# Shaping an Antibody Interface for an Arthrobacter DUF1508 Protein

The starting design is an antibody Fv whose heavy and light chains sit across two loops of a DUF1508 domain-containing protein from Arthrobacter. All structures and binding outcomes here are computed, not measured.

Target sequence: MTARFEVFQAQDGPLPFGFRLRTDDGVVVARSRGLDSIDAVKGAIMAVRESAATGLVVDMTGSAPGESPPPASRDGA

Starting design: VH: EVKLVESGGGLVKPGGSLKLSCAASGFNINDRLISWVRQTPEKRLEWVATILAPNNWQYSLDSVKGRFTFFRDNARNTLYLQMSSLRSEDTAMYFCSRSNHNLLFAYWGQGTLVTVSS VL: DVLMTQTPLSLPVGLGDQASISCRSSQSLVYSDGNTDLEWYLQKPGQSPKLLIYKVSNRASGVPDRFSGSGSGTDFTLKISRVEAEDLGVYYCFQLLGNSATFGGGTKLEIK

In silico complex, binder last:
């Protein structure tokens, strides 16, 4: 099968629209948060496509759970 | 300019009914989620329900399910909240709000007061 | 359901002072995607609530930079660096973790 973004409408929350990214082997590798419209989902998909093309891989495994240190503070050494 | 105006509040006895309106301008009610949030006399805020008008989808508090129903008037760009079997704990200022992407409450109306009292 | 506890309930403050409001959740608000949908609202006297902060630390449009949000997991803070008269009112935190949508109990910011 071809990899795809699957747009869905959930029935169990106040923000019902979302997407999941399914790879060509059928595995779901990413999901969106709940959104208010299909248009919002399409915008989120575009953001994923753009960010995946240019995004940095940042190793946060040494950080405290739930902590998000700014990248600049790690570079300021 | 996005604007929401609530109306229809008033005094009602326990077990009574009341119809609230959420009149929208600056957007079509069928394009965004509309939520109802109520503020108790103690100033607590409580999400009540979120409605997707085109397909009558709704998601609401368990305590209001079956008692609060929603319907729209596209000609007036207005969402209605039909309240029935009202209880004293339903006494509140009722606000409607419009979503924006992942924000449920991006725009708020001014509220309409519902008092349920003997 | 996720319970949200705000402290203090009332915060008397002098104009120009710093104010700090705490919000604690009964469980982690970190979603499976790593995001946290923790929001802050201000209701000024006689007005409806208005969004101040979304996703923990992002100021809504038109919100002055003296407002800042921080925190993670279960513990969140709203700070006002120099309180002005127009900042008075009731502050609420709000969370939306999946199917649970709940507000904190509110913190009234008032002149000392």
């Amino acid at each position: 099968m071809t990899a795809r973004f699957e747009v869905f409408q959930a029935q169990d929350g106040p923000l019902p629209f979302g997407f999941r990214l399914r790879t060509d082997d059928g595995v779901v590798v990413a999901r969106s948060r709940g959104l208010d419209s299909i248009d919002a989902v399409k915008g989120a998909i575009m953001a994923v496509r753009e960010s995946a093309a240019t995004g940095l891989v940042v190793d946060m495994t040494g950080s405290a759970p739930g902590e998000s240190p700014p990248p600049a503070s790690r570079d300021g050494a | 300019e996005v604007k929401l105006v609530e109306s229809g509040g008033g005094l009602v006895k326990p077990g009574g009914s009341l119809k609230l309106s959420c009149a929208a301008s600056g957007f079509n009610i069928n394009d965004r989620l509309i939520s109802w949030v109520r503020q108790t006399p103690e100033k607590r805020l409580e999400w009540v329900a979120t409605i997707l008008a085109p397909n009558n989808w709704q998601y609401s508090l368990d305590s209001v399910k079956g008692r609060f129903t929603f319907f729209r008037d596209n000609a007036r760009n207005t969402l209605y909240l039909q309240m029935s079997s009202l209880r004293s704990e339903d006494t509140a200022m009722y606000f409607c709000s419009r979503s924006n992407h992942n924000l449920l409450f991006a725009y708020w109306g001014q509220g309409t007061l519902v008092t349920v009292s003997s | 359901d996720v319970l949200m506890t705000q402290t203090p309930l009332s915060l008397p403050v002098g104009l120009g002072d710093q104010a700090s409001i705490s919000c604690r959740s009964s469980q982690s608000l970190v979603y499976s995607d790593g995001n946290t949908d923790l929001e802050w609202y201000l209701q000024k006297p006689g007005q409806s609530p208005k969004l101040l902060i979304y996703k923990v630390s992002n100021r809504a449009s038109g919100v002055p930079d003296r407002f800042s949000g921080s925190g993670s997991g279960t513990d969140f803070t709203l700070k006002i660096s120099r309180v002005e008269a127009e900042d008075l009112g009731v502050y609420y935190c709000f969370q939306l973790l999946g199917n649970s949508a709940t507000f904190g109990g509110g913190t009234k910011l008032e002149i000392k």

Numbering is sequential along each chain. One target loop presents nonpolar Pro14, Leu15 and Pro16 to heavy-chain Leu33, Trp47, Thr50, Trp57, Tyr59 and Leu104 and light-chain Leu96. The other is charged: target Asp36 meets heavy-chain Arg32, Ser99 and His101, while target Arg33 forms a salt bridge with light-chain Asp37.

Each design is compared with the parent sequence, meaning the best one so far.

## The light-chain edge

In silico, mutating light-chain Gly98 to Met lowers affinity relative to the parent sequence. This CDR-L3 glycine only grazes target Gly13 and Pro14. The variant cannot be placed reliably, and such faint contacts do not explain the loss.

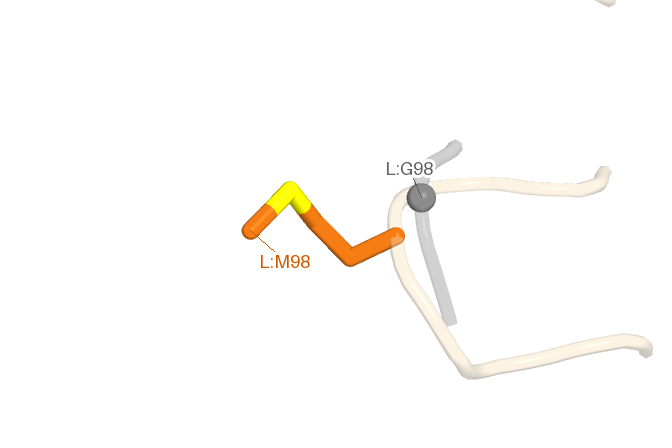
Light-chain Gly98 to Met, old in gray and new in orange, with no target residue (blue in other close-ups) near enough to draw. The close-ups each come from a single predicted structure, whose polar contacts are dashed; only those that persist from model to model count as bonds in the text.

Should light-chain Gly98 be changed to Ser, recognition of the target is predicted to continue essentially unaltered. The binding geometry is uncertain, but this position may accept a small side chain more readily than a long one. Glycine stays.

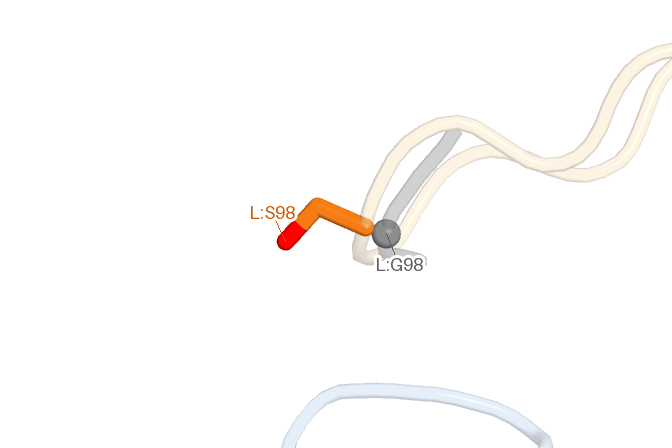
Light-chain Gly98 to Ser, with no target residue near enough to draw.

## Around target Leu15, Arg33 and Asp36

The binder bearing heavy-chain Leu33 to Asp, heavy-chain Asn102 to Phe and light-chain Asp37 to Ser is predicted to engage the target less tightly than the parent sequence. In the parent, Leu33 rests against target Leu15, Pro16 and Asp36, while the other two contact target Arg33. No dependable structure emerges, but placing a negative charge beside Asp36 and removing a salt bridge could both hurt. None is kept.

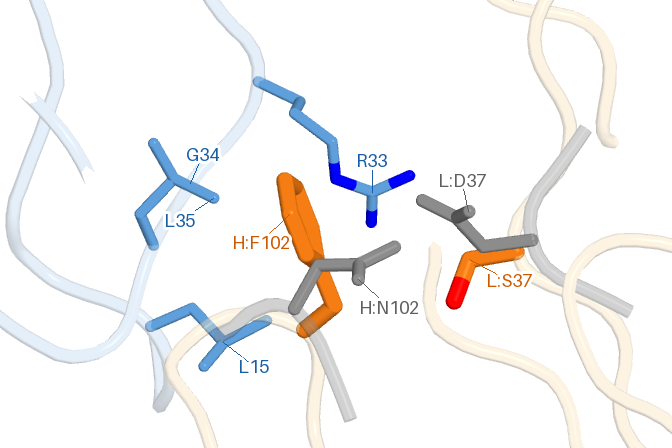
Heavy-chain Asn102 to Phe and light-chain Asp37 to Ser, overlaid on the parent's pose near target Leu15, Arg33 and Leu35.

In terms of binding, heavy-chain Leu33 to His with Asn102 to Tyr is expected to make the design inferior to the parent sequence. Histidine brings polarity to the patch at target Leu15 and Pro16, and tyrosine adds bulk near target Arg33. With the new contacts unresolved, either could be responsible, and both are dropped.

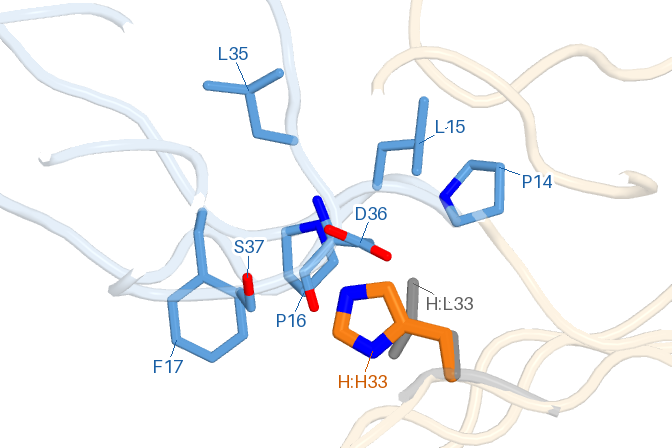
Heavy-chain Leu33 to His, overlaid on the parent's pose near target Leu15, Pro16 and Asp36.

If heavy-chain Ser99 is mutated to Lys, predicted affinity decreases. This CDR-H3 serine lies against target Asp36 and hydrogen-bonds to it. Lysine offers a complementary charge but may be too long to fit, although its placement is uncertain. Serine remains.

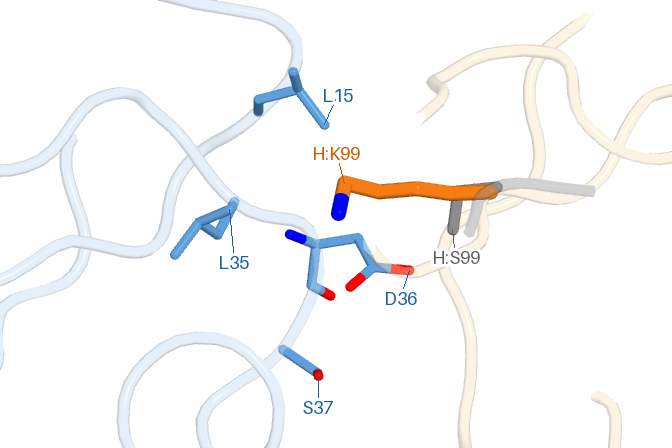
Heavy-chain Ser99 to Lys, overlaid on the parent's pose near target Leu15, Leu35 and Asp36.

Against the target, the heavy-chain Leu104 to Ile form is modelled to perform worse than the parent sequence. Leucine nestles against target Pro14 and Leu15. Isoleucine, which yields no reliable structure, is similarly hydrophobic but branches nearer the backbone, suggesting that shape matters here. Leucine is retained.

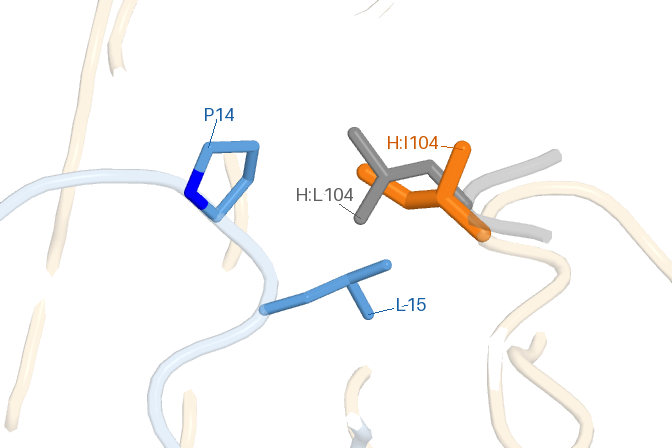
Heavy-chain Leu104 to Ile beside target Pro14 and Leu15.

## CDR-H2 and the target's strands

In silico, the heavy-chain Leu52 to Tyr variant's affinity improves over the parent sequence. Both side chains lie against target Phe17, but an aromatic ring may match it better. Nearby heavy-chain Asn55 also gains a hydrogen bond to target Gln9, so part of the benefit may be indirect. Tyr52 joins the parent sequence.

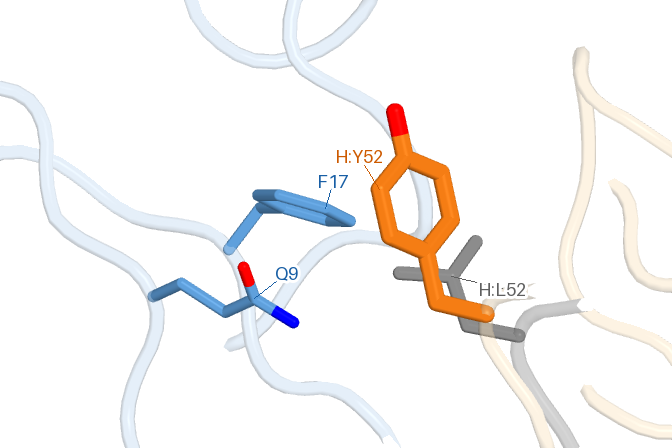
Heavy-chain Leu52 to Tyr beside target Gln9 and Phe17.

## CDR-H3 at target Asp36

Should heavy-chain Ser99 be changed to Tyr, recognition is predicted to deteriorate sharply. The serine hydroxyl that bonds to target Asp36 is gone, and no trustworthy arrangement is found. As with lysine, the likely trouble is a large side chain in a small space. The mutation is discarded.

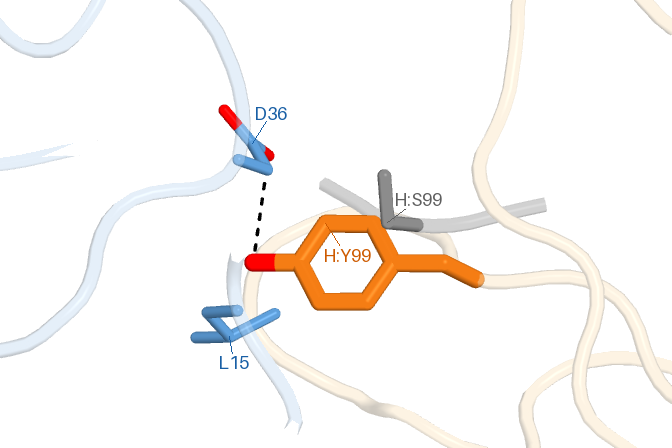
Heavy-chain Ser99 to Tyr beside target Leu15 and Asp36.

The binder bearing heavy-chain His101 to Gly is expected to hold the target less tightly than the parent sequence. Histidine touches target Ala40, and its backbone hydrogen-bonds to target Asp36. Glycine's contacts are undetermined, but it removes the side chain and may loosen the loop. Histidine stays.

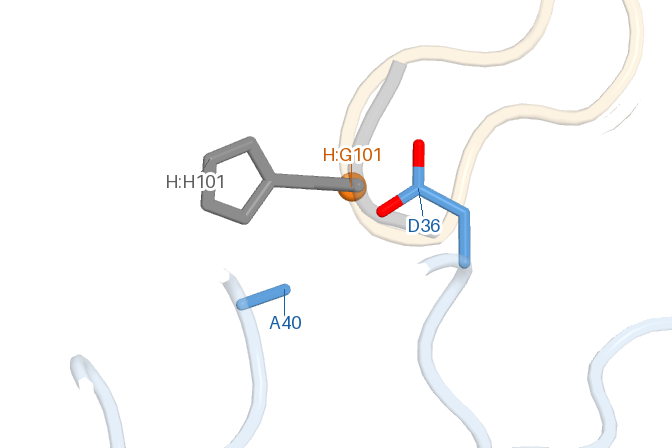
Heavy-chain His101 to Gly beside target Asp36 and Ala40.

## Along target Gln9 to Pro16

For target binding, heavy-chain Thr50 to Tyr with light-chain Asn99 to Leu is predicted to make the design far inferior to the parent sequence. Thr50 supports target Pro14, while Asn99 skims target Asp12 through Pro14. Tyrosine may crowd the proline, or leucine may suit the polar edge poorly. No reliable structure distinguishes these possibilities, and neither mutation is kept.

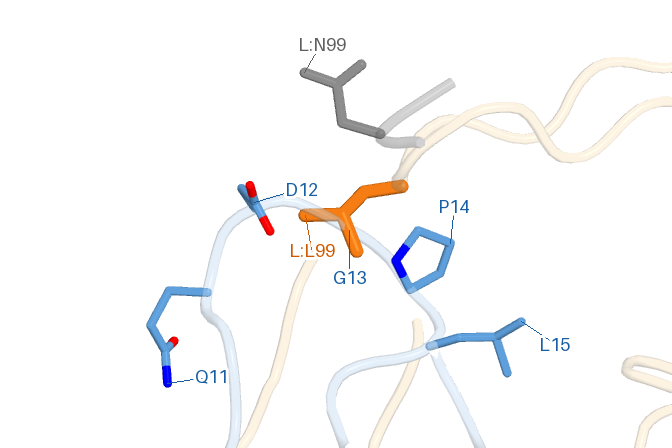
Light-chain Asn99 to Leu, overlaid on the parent's pose near target Gln11 through Leu15.

If heavy-chain Asn55 is mutated to Leu, computed affinity falls steeply. Leucine is similar in size but cannot make the amide's hydrogen bond to target Gln9. Although the variant's pose is unsettled, this suggests that the polar contact matters. Asparagine remains.

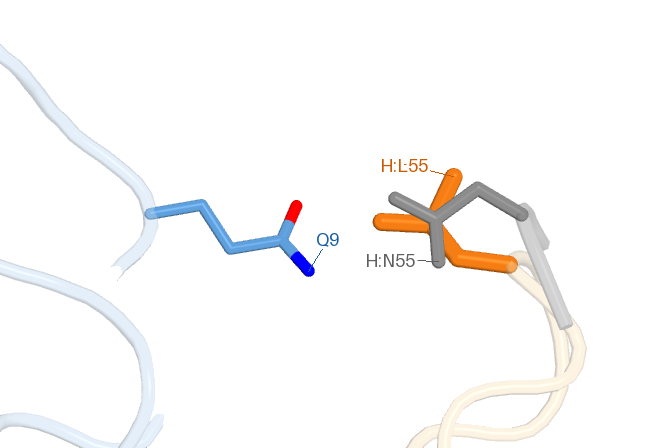
Heavy-chain Asn55 to Leu beside target Gln9.

Against the target, the heavy-chain Leu33 to Met form is predicted to fare worse than the parent sequence. Methionine cannot be positioned with confidence, but its flexible chain may fit target Leu15, Pro16 and Asp36 less snugly. Hydrophobicity alone seems insufficient, and leucine is retained.

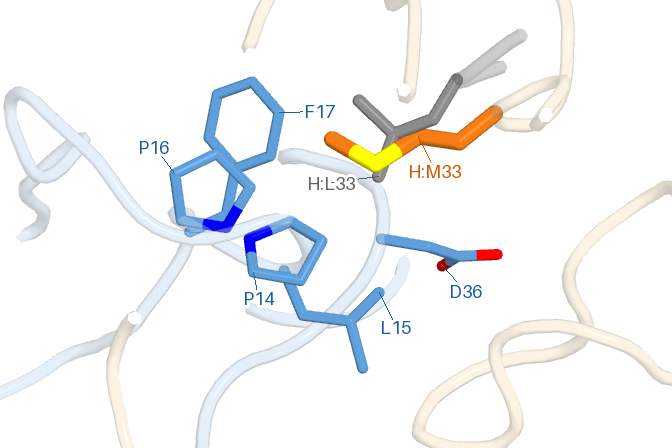
Heavy-chain Leu33 to Met beside target Leu15, Pro16 and Asp36.

## Across both target loops

In silico, combining heavy-chain Ser99 to Asp, light-chain Asp37 to Ser and light-chain Leu96 to Asn drops affinity far below that of the parent sequence. Respectively, these put a like charge near target Asp36, remove the salt bridge to target Arg33, and replace a nonpolar partner of target Pro14 and Leu15. Any could contribute, and the resulting geometry is unclear. All are discarded.

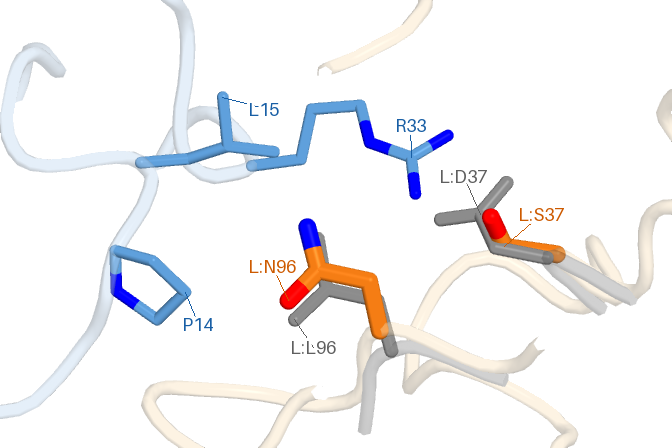
Light-chain Leu96 to Asn and Asp37 to Ser, overlaid on the parent's pose near target Pro14, Leu15 and Arg33.

Should heavy-chain Trp57 to Tyr and Asn100 to Glu be made together, recognition is predicted to improve. Tryptophan hydrogen-bonds to target Gln11 and covers Gly13, Pro14 and Pro16. Tyrosine instead lies against Gln11, Asp12 and Pro16 and hydrogen-bonds to the backbone of Asp12 and Gly13.

Where Asn100 only brushes target Asp36, Glu100 bonds to it through its own backbone, so the new charge has no evident role. Heavy-chain Asn102 gains hydrogen bonds with Asp36 and contact with target Leu35. The heavy chain meanwhile loses Arg32's salt bridge and His101's backbone-to-backbone bond with Asp36, along with Trp47's contact with Pro14. The exchange appears favorable, though neither mutation can be credited alone. Both join the parent sequence.

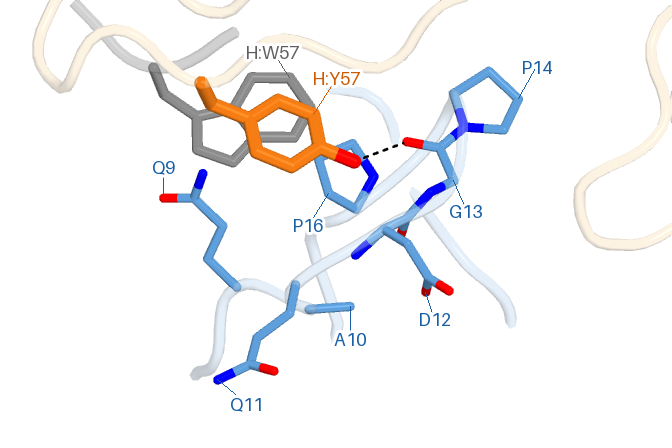
Heavy-chain Trp57 to Tyr beside target Gln11, Asp12, Gly13, Pro14 and Pro16.

The binder bearing light-chain Val30 to Gln, Asp37 to Tyr and Ala101 to Val is modelled to engage the target more tightly than the parent sequence. Tyr37 replaces the salt bridge to target Arg33 with a hydrogen bond and packing, and Val101 reaches target Pro14, where alanine makes no lasting contact. Gln30 gives up valine's contact with target Gly66, and light-chain Asn99 no longer rests on target Gly13. The added packing may outweigh these losses, but individual contributions cannot be separated. All three are kept.

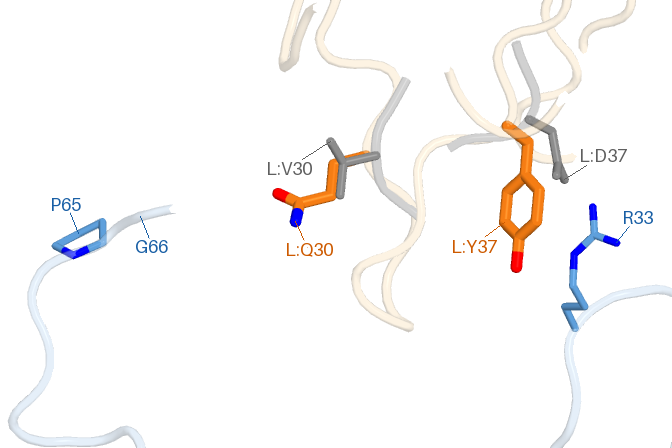
Light-chain Asp37 to Tyr and Val30 to Gln, with target Arg33, Pro65 and Gly66.

## The whole interface

The best design carries heavy-chain Tyr52, Tyr57 and Glu100 with light-chain Gln30, Tyr37 and Val101. It is predicted to bind far better than the starting design, with moderate confidence in the modelled interface.

Final design: VH: EVKLVESGGGLVKPGGSLKLSCAASGFNINDRLISWVRQTPEKRLEWVATIYAPNNYQYSLDSVKGRFTFFRDNARNTLYLQMSSLRSEDTAMYFCSRSEHNLLFAYWGQGTLVTVSS VL: DVLMTQTPLSLPVGLGDQASISCRSSQSLQYSDGNTYLEWYLQKPGQSPKLLIYKVSNRASGVPDRFSGSGSGTDFTLKISRVEAEDLGVYYCFQLLGNSVTFGGGTKLEIK

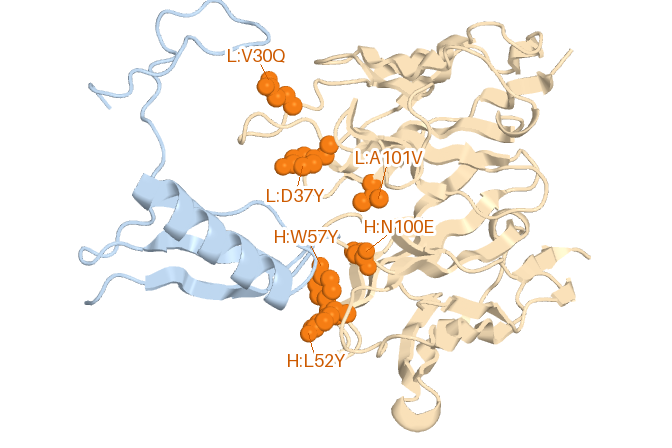
The final complex, with the target pale blue, the binder pale orange and side chains that differ from the start as orange spheres.

The predictions favor closely fitted nonpolar side chains around target Pro14 to Pro16, especially leucines at heavy-chain 33 and 104, supported by heavy-chain Thr50 and light-chain Leu96 and Val101. Alongside, they favor rings and hydrogen-bonding groups: heavy-chain Tyr52 at target Phe17, Asn55 at Gln9, and Tyr57 and Tyr59 along Asp12 and Gly13. Target Asp36 is best met by small heavy-chain Ser99 and the neighboring CDR-H3 backbone. Target Arg33 suits a partner such as light-chain Tyr37 and need not form a salt bridge.

The predictions argue against bulk at heavy-chain 99, a nonpolar residue at heavy-chain 55, glycine at heavy-chain 101 and methionine at light-chain 98. At heavy-chain 33 and 104, they disfavor even conservative replacements of leucine.